# An antibody Fv against a MobA-like NTP transferase domain

The target, a MobA-like NTP transferase domain-containing protein from Actinomycetes: MITGLVLAAGNSVRFGGGLAKQLLPYGGRTLLEASLTVALSAGFDELIVTIRPELAERVDLGGAKAVPTMGTGCGSSVSAGVSAVSPRSDGIVLLLGDQPGVGLEAIHAVRSTGAPGAVCRYDDGLGHPFWFGRPLFGGLRALHGDKAVWKLLHSGPFTEVPVAGPVPIDVDTPADYERLLRVR

The starting antibody Fv: VH: DVQLVESGGGLVQPGGSRKLSCAASGFTFSDYDMHWVRQAPEMGLEWVAYISDDGDSTYYGDTVKGRFTISRDNPKNTLFLQMTSLRSEDTAMYYCARDTFDEELLVYIMDYWGQGTSVTVSS VL: NIMLTQSPSSLAVSAGERVTMSCKSTQSLAQPKQGGNLLAWYQQKPGQSPKLLIYWGSKRASGVPDRFTGSGSGTDFTLTINSVQPEDLAVYYCHQFFIFYTFGGGTKLEIK

Computed backbone of the complex, before any changes:
Amino acid sequence: MITGLVLAAGNSVRFGGGLAKQLLPYGGRTLLEASLTVALSAGFDELIVTIRPELAERVDLGGAKAVPTMGTGCGSSVSAGVSAVSPRSDGIVLLLGDQPGVGLEAIHAVRSTGAPGAVCRYDDGLGHPFWFGRPLFGGLRALHGDKAVWKLLHSGPFTEVPVAGPVPIDVDTPADYERLLRVR
Amino acid sequence: DVQLVESGGGLVQPGGSRKLSCAASGFTFSDYDMHWVRQAPEMGLEWVAYISDDGDSTYYGDTVKGRFTISRDNPKNTLFLQMTSLRSEDTAMYYCARDTFDEELLVYIMDYWGQGTSVTVSS
Amino acid sequence: NIMLTQSPSSLAVSAGERVTMSCKSTQSLAQPKQGGNLLAWYQQKPGQSPKLLIYWGSKRASGVPDRFTGSGSGTDFTLTINSVQPEDLAVYYCHQFFIFYTFGGGTKLEIK
């Protein structure tokens, strides 16, 4: 059983305009809905989205389970999401709710490694999705603060999985959103 | 009653520095994002800077980026704008503004503005 | 950057008349999924700071009289004052809050 976990509740909900970044227009949908598209198509046995409750009612989650979070640091969002994962899950594919360019190839690549942890090696760097096998769930539940997920990956056994193309754009600033719109 | 009171303006020479303050009262300051907006004499409004409620995120208008720094002291209910390398084009009335979340629409909008403090950059 | 162009730059009308003023954006401000626009209107009376009138394209802020109406969508927006009162003498600014923050150049309303 493989769980998808999408993070959509971080402190960067707001990116420099009056609209929450999850609600930004993208391809006739919201940025979060566009980012969920690949996860909804990936054949996960369970799909979880960490999201503020007020935003969950405004976005079509496509059947993904909303896990309400306060959004204090990415480690806290991951911890909340992992705590809601089925006890039968063998692993988690971790995705961002502001990164619509992630492809099915990347998801299949990281979940197929057999490694306890994995990251995508794109042409220009490491990026999501990440793979965390069940032995790493305890560490994920204990996360707090920023950069906590990367610290966990560096402290444990992880494998880099090659994926063609650049790291997909994730949206933290208006400049990121403008770049994303140009490459669509 | 929501109140925002700016201070610290005045006359400054080109290349000088000035720090503006905005004292907030009548609401829980630490729950709200804040802005600085300026208005040159006989001109329109120009957004200057934004800061999140916890101070972790800031954005600047292109004309001030690299020269101005927005900050806040939540325990003291005070917003700041540190201005450096001042130019004659920075001459303006400077307003602080509160950004309020509309929970029904899920948008943020500047709803309360202070009275402003005047900065004059003159050689 | 999203730029806003307001027209006319000024106008003068008699009290009781209907007034319209225009704001045009270089990019769409619509959120079609939610049915609104990231555009606002501010009123600035002489010697005062700006006051929020309209946001989300058409929603009146608290305490704003019914004679003020915001309309339009996408790139073209209108502020209407259905029956101008003497206290409406002000400059009216449109404002976008979609990607950063921009103000139009303003429309000055004078009462004859």

Each chain is numbered sequentially. Antibody residues are marked VH or VL, and all others belong to the target. The site centres on a glycine-rich loop from Arg14 to Leu19. Around it lie the stretch from Leu23 to Glu33, a helix bearing Glu54 and Arg58, and another bearing Pro174 and Tyr177.

Every structure and binding outcome here is computed rather than measured.

## The CDR2 and CDR3 loops

Q: Do aspartate in place of VH Ser57 and leucine in place of VL Phe98 reduce predicted affinity?

A: No, predicted affinity increases, and this becomes the working design. VL Phe98 lies against Leu24, Pro25 and Tyr177, while the smaller leucine keeps only Pro25. Neither residue at VH 57 holds a steady contact. Nearby loops may settle better, since VH Val107 gains Gly18 and VL Pro32 gains Arg29, but neither mutation can be credited alone.

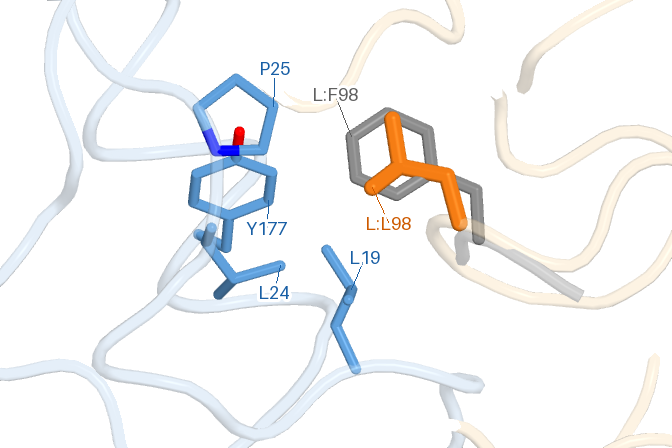
Leucine in place of VL Phe98 near Leu24, Pro25 and Tyr177, with the old side chain gray, the new one orange and the target blue. Throughout, dashed lines are the polar contacts of just the one model drawn; only those that persist from model to model count as bonds in the text.

Q: With tryptophan in place of VH Asp57 and tyrosine in place of VL Phe100, should we expect improvement?

A: No, expect no meaningful change, so neither is kept. The tryptophan reaches Arg14. The tyrosine retains Pro174 and a backbone hydrogen bond to Gly16, but loses Glu178. Added aromatic surface brings no evident net benefit.

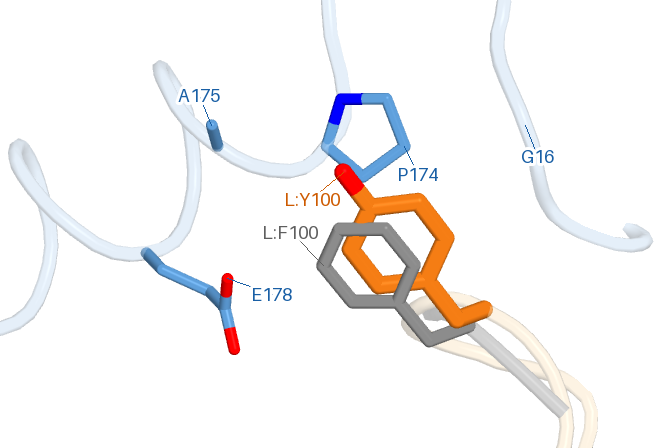
Tyrosine in place of VL Phe100 near Gly16, Pro174 and Glu178.

Q: Is predicted binding enhanced by isoleucine in place of VH Leu106?

A: No, it is essentially unaltered, and leucine stays. Both isomers rest against Glu54 and Arg58, suggesting that this patch tolerates either branching pattern.

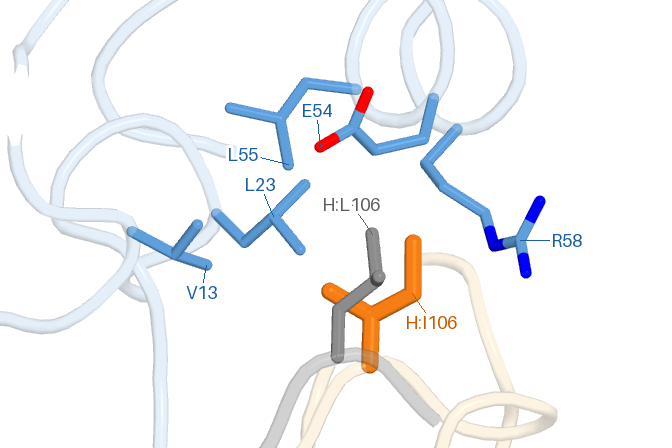
Isoleucine in place of VH Leu106 near Glu54 and Arg58.

Q: Would one anticipate a drop in predicted binding with asparagine in place of VH Asp57?

A: No, comparable binding is predicted, and aspartate stays. The neutral amide only grazes Val13, where the acid has no steady partner. Charge here seems to matter little.

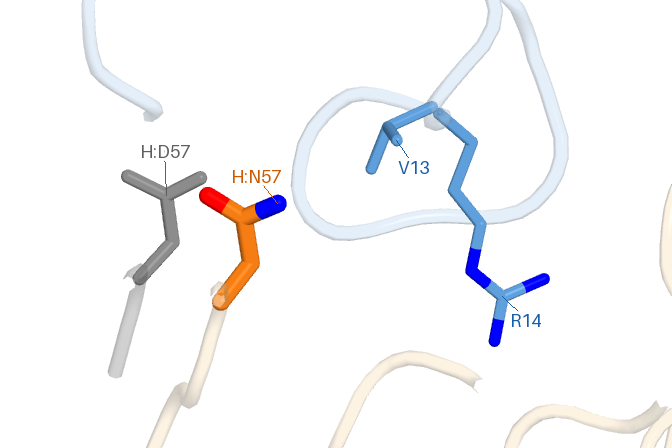
Asparagine in place of VH Asp57 near Val13 and Arg14.

Q: What happens with phenylalanine in place of VH Asp33 and valine in place of VL Ile99?

A: Predicted binding stays put, and neither is adopted. VH Asp33 has lost its starting salt bridge to Arg14 in this working design, so replacing it may cost little. The phenylalanine meets Val13, while the valine preserves Pro174 and Tyr177 and adds Glu178.

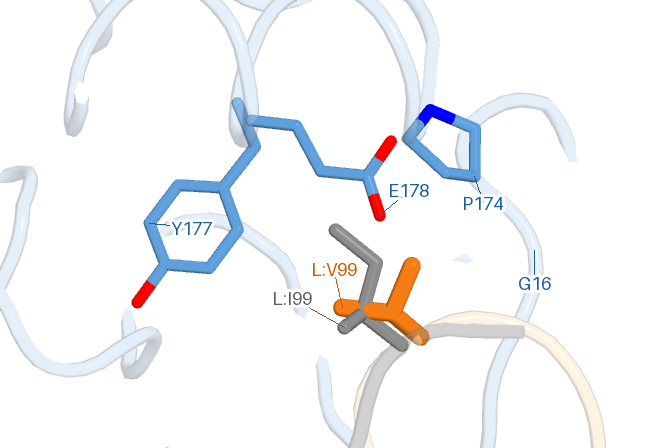
Valine in place of VL Ile99 near Pro174, Tyr177 and Glu178.

Q: Would you keep or drop isoleucine in place of VH Glu104?

A: Either would do, as predicted binding doesn't shift, and the working design retains glutamate. Both residues hydrogen-bond to Arg58 through their backbone, which probably explains why the side chain can change so much.

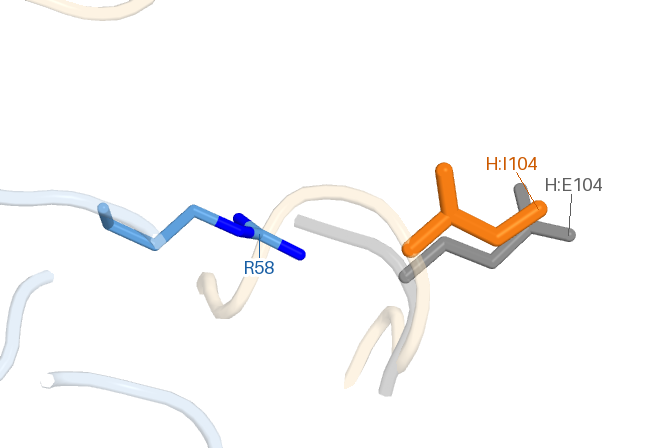
Isoleucine in place of VH Glu104 near Arg58.

## The light-chain loops and their neighbours

Q: Do isoleucine in place of VH Leu106 and arginine in place of VL Gln31 reduce predicted affinity?

A: Yes, it falls sharply, and both are dropped. The complex can no longer be modelled with confidence. The isoleucine alone is harmless, so suspicion falls on the arginine. VL Gln31 touches Leu19 and hydrogen-bonds to the backbone of Leu23, a niche that may not accept a longer, charged side chain.

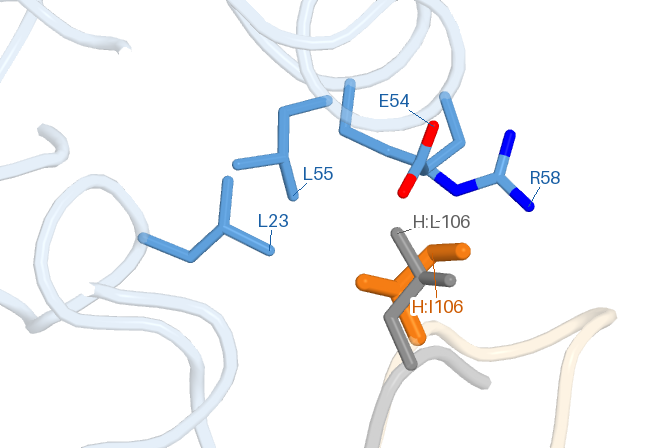
Isoleucine in place of VH Leu106 near Leu23, Glu54 and Arg58.

Q: If we introduce alanine in place of VL Leu98, should we expect improvement?

A: No, expect a steep decline, so leucine stays. No reliable binding arrangement emerges. Leucine and the earlier phenylalanine both cover Pro25, and a lone methyl group is probably too small to do so.

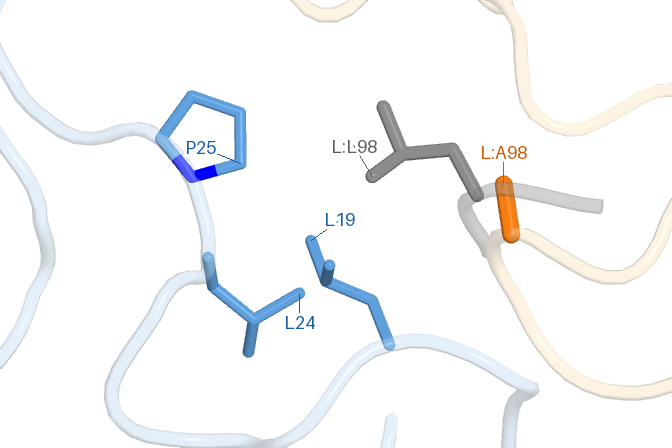
Alanine in place of VL Leu98 near Leu19, Leu24 and Pro25.

Q: Is predicted binding enhanced by phenylalanine in place of VH Leu105 and glycine in place of VL Phe97?

A: No, it is greatly diminished, and both are discarded. The variant's placement is too uncertain to read contacts from. In the working design, VH Leu105 merely brushes Arg58, while VL Phe97 bonds backbone to backbone with Gly18. Glycine might loosen that loop, though the added VH bulk could also be responsible.

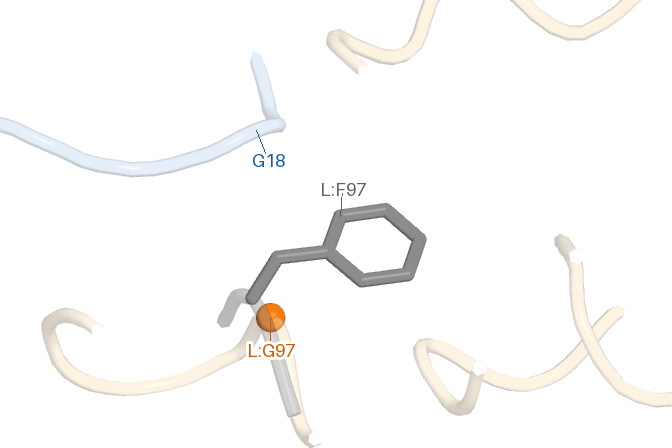
Glycine in place of VL Phe97 near Gly18, with the variant overlaid on the earlier design's pose.

Q: Would one anticipate a drop in predicted binding with arginine in place of VL Tyr101?

A: No, better binding is predicted, and this becomes the working design. Tyrosine lies against Gly16 and Gly17 and hydrogen-bonds to the Gly17 backbone. Arginine bonds to the backbones of both. Glycines leave their backbone accessible, which suits a side chain rich in hydrogen-bond donors. That apparently outweighs the like charge of nearby Arg14.

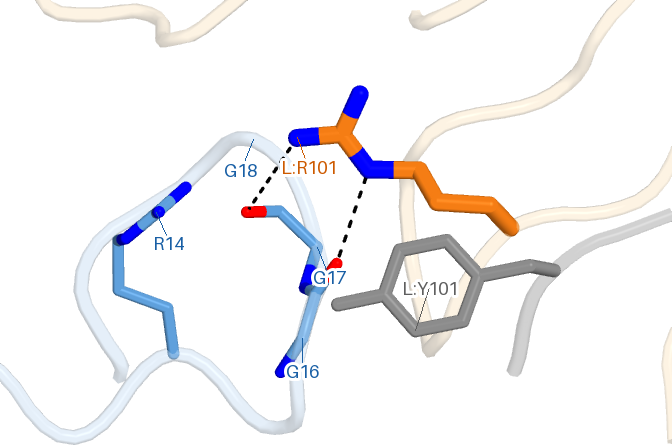
Arginine in place of VL Tyr101 near Arg14, Gly16 and Gly17.

## Around Arg14 and the glycine-rich loop

Q: What happens with alanine in place of VH Asp99?

A: Predicted binding goes down, so aspartate stays. Its salt bridge to Arg14 disappears, as does the contact between VH Tyr50 and Arg14. A new hydrogen bond from VH Tyr108 to Arg14 apparently cannot replace the charge pairing.

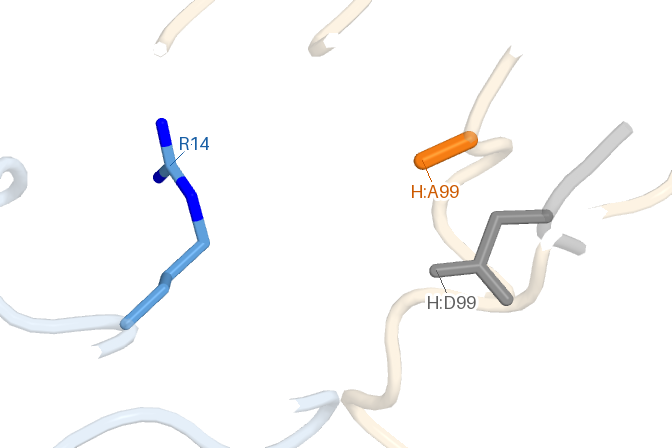
Alanine in place of VH Asp99 near Arg14.

Q: Would you keep or drop phenylalanine in place of VH Tyr59 with histidine in place of VL Phe97?

A: Drop them, as predicted binding suffers. Without its hydroxyl, the VH ring keeps Phe15 but trades Gly16 for Thr173 and Pro174. The histidine preserves the backbone bond to Gly18, while VL Phe100 loses its hold on Phe15. These shifts do not single out either mutation.

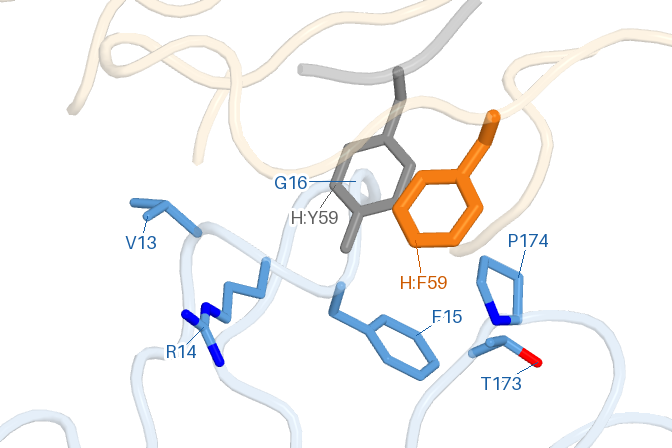
Phenylalanine in place of VH Tyr59 near Phe15, Gly16, Thr173 and Pro174.

Q: Do threonine in place of VH Val107 and serine in place of VL Arg101 reduce predicted affinity?

A: Yes, it decreases, and neither is kept. Threonine hydrogen-bonds to the Gly18 backbone, where valine makes only glancing contact. Serine, however, loses the bonds to Gly16 and Gly17. Its short reach is a plausible cause, though the pairing prevents certainty.

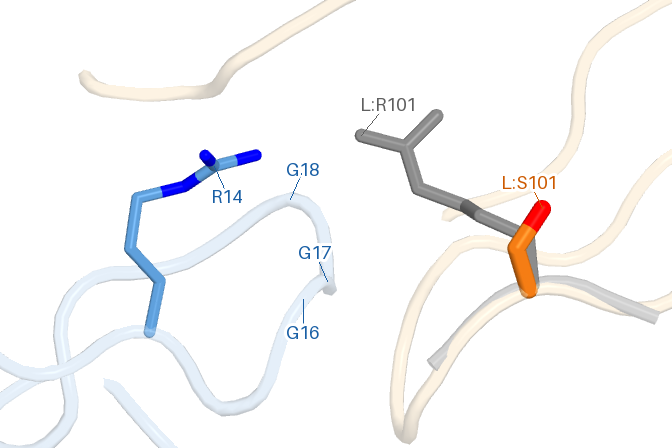
Serine in place of VL Arg101 near Gly16, Gly17 and Gly18.

Q: If we introduce threonine in place of VL Phe100, should we expect improvement?

A: Yes, improvement is expected, and this becomes the working design. Threonine keeps Pro174 but gives up both packing and a backbone bond with Phe15. Meanwhile VH Tyr59 gains Pro174 and VL Phe97 settles against Gly18. Removing the ring may give its neighbours room, but the contacts do not clearly explain the gain.

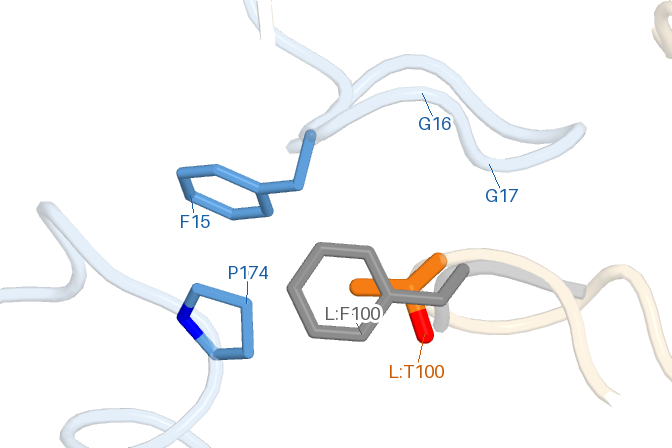
Threonine in place of VL Phe100 near Phe15, Gly16 and Pro174.

## Arg14 and the flanks of the site

Q: Is predicted binding enhanced by glutamate in place of VH Asp99 and alanine in place of VL Pro32?

A: No, it is diminished, and both are dropped. Glutamate preserves the salt bridge to Arg14, and alanine meets Arg29 and Thr30 where proline touches Gly28. A longer acid or a more flexible loop could be the cost, but the contacts cannot tell us which.

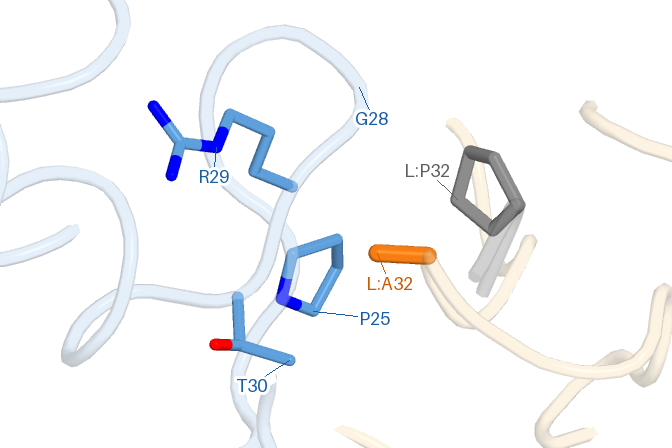
Alanine in place of VL Pro32 near Gly28, Arg29 and Thr30.

Q: Would one anticipate a drop in predicted binding with serine in place of VH Glu103 and isoleucine in place of VH Leu106?

A: Yes, binding is predicted to weaken, and neither is kept. Serine maintains the backbone bond to Arg58, and isoleucine still meets Leu23 and Arg58, so the contacts offer no explanation. Since isoleucine is neutral in an earlier design, losing the negative charge near Arg58 is a tentative suspect.

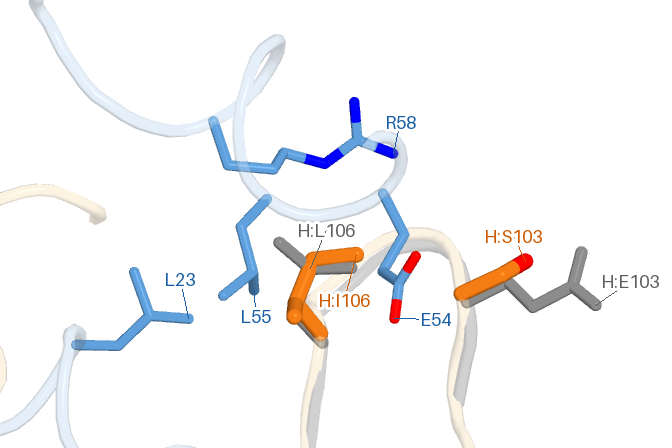
Serine in place of VH Glu103 and isoleucine in place of VH Leu106 near Leu23 and Arg58.

## What the target wants

The best design overall: VH: DVQLVESGGGLVQPGGSRKLSCAASGFTFSDYDMHWVRQAPEMGLEWVAYISDDGDDTYYGDTVKGRFTISRDNPKNTLFLQMTSLRSEDTAMYYCARDTFDEELLVYIMDYWGQGTSVTVSS VL: NIMLTQSPSSLAVSAGERVTMSCKSTQSLAQPKQGGNLLAWYQQKPGQSPKLLIYWGSKRASGVPDRFTGSGSGTDFTLTINSVQPEDLAVYYCHQFLITRTFGGGTKLEIK

It carries aspartate in place of VH Ser57, leucine in place of VL Phe98, threonine in place of VL Phe100 and arginine in place of VL Tyr101. Its predicted binding is far better than the start's, and its interface is modelled with confidence.

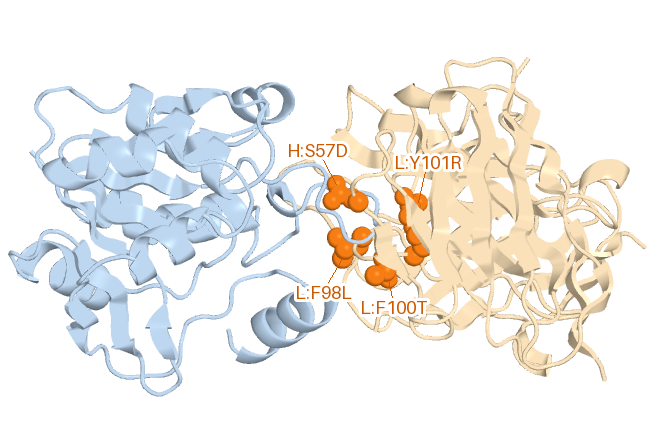
The whole final complex, with the target pale blue, the binder pale orange and side chains that differ from the start as orange spheres.

The predictions favor a close grip on the glycine-rich loop: aspartate at VH 99 for Arg14, a long hydrogen-bond donor at VL 101 for Gly16 and Gly17, and backbone bonds from VH Tyr108 and VL Phe97 to Gly18. Around that core, they favor a substantial hydrophobic side chain at VL 98 over Pro25, compact threonine at VL 100 beside Pro174, and branched aliphatic residues at VL 99 and VH 106. VH 57 and VH 104 appear tolerant.

The clearest things to avoid are alanine at VL 98 or VH 99, and probably arginine at VL 31. Paired mutations also suggest, less firmly, preserving VL Phe97, VL Pro32, VH Tyr59 and VH Glu103.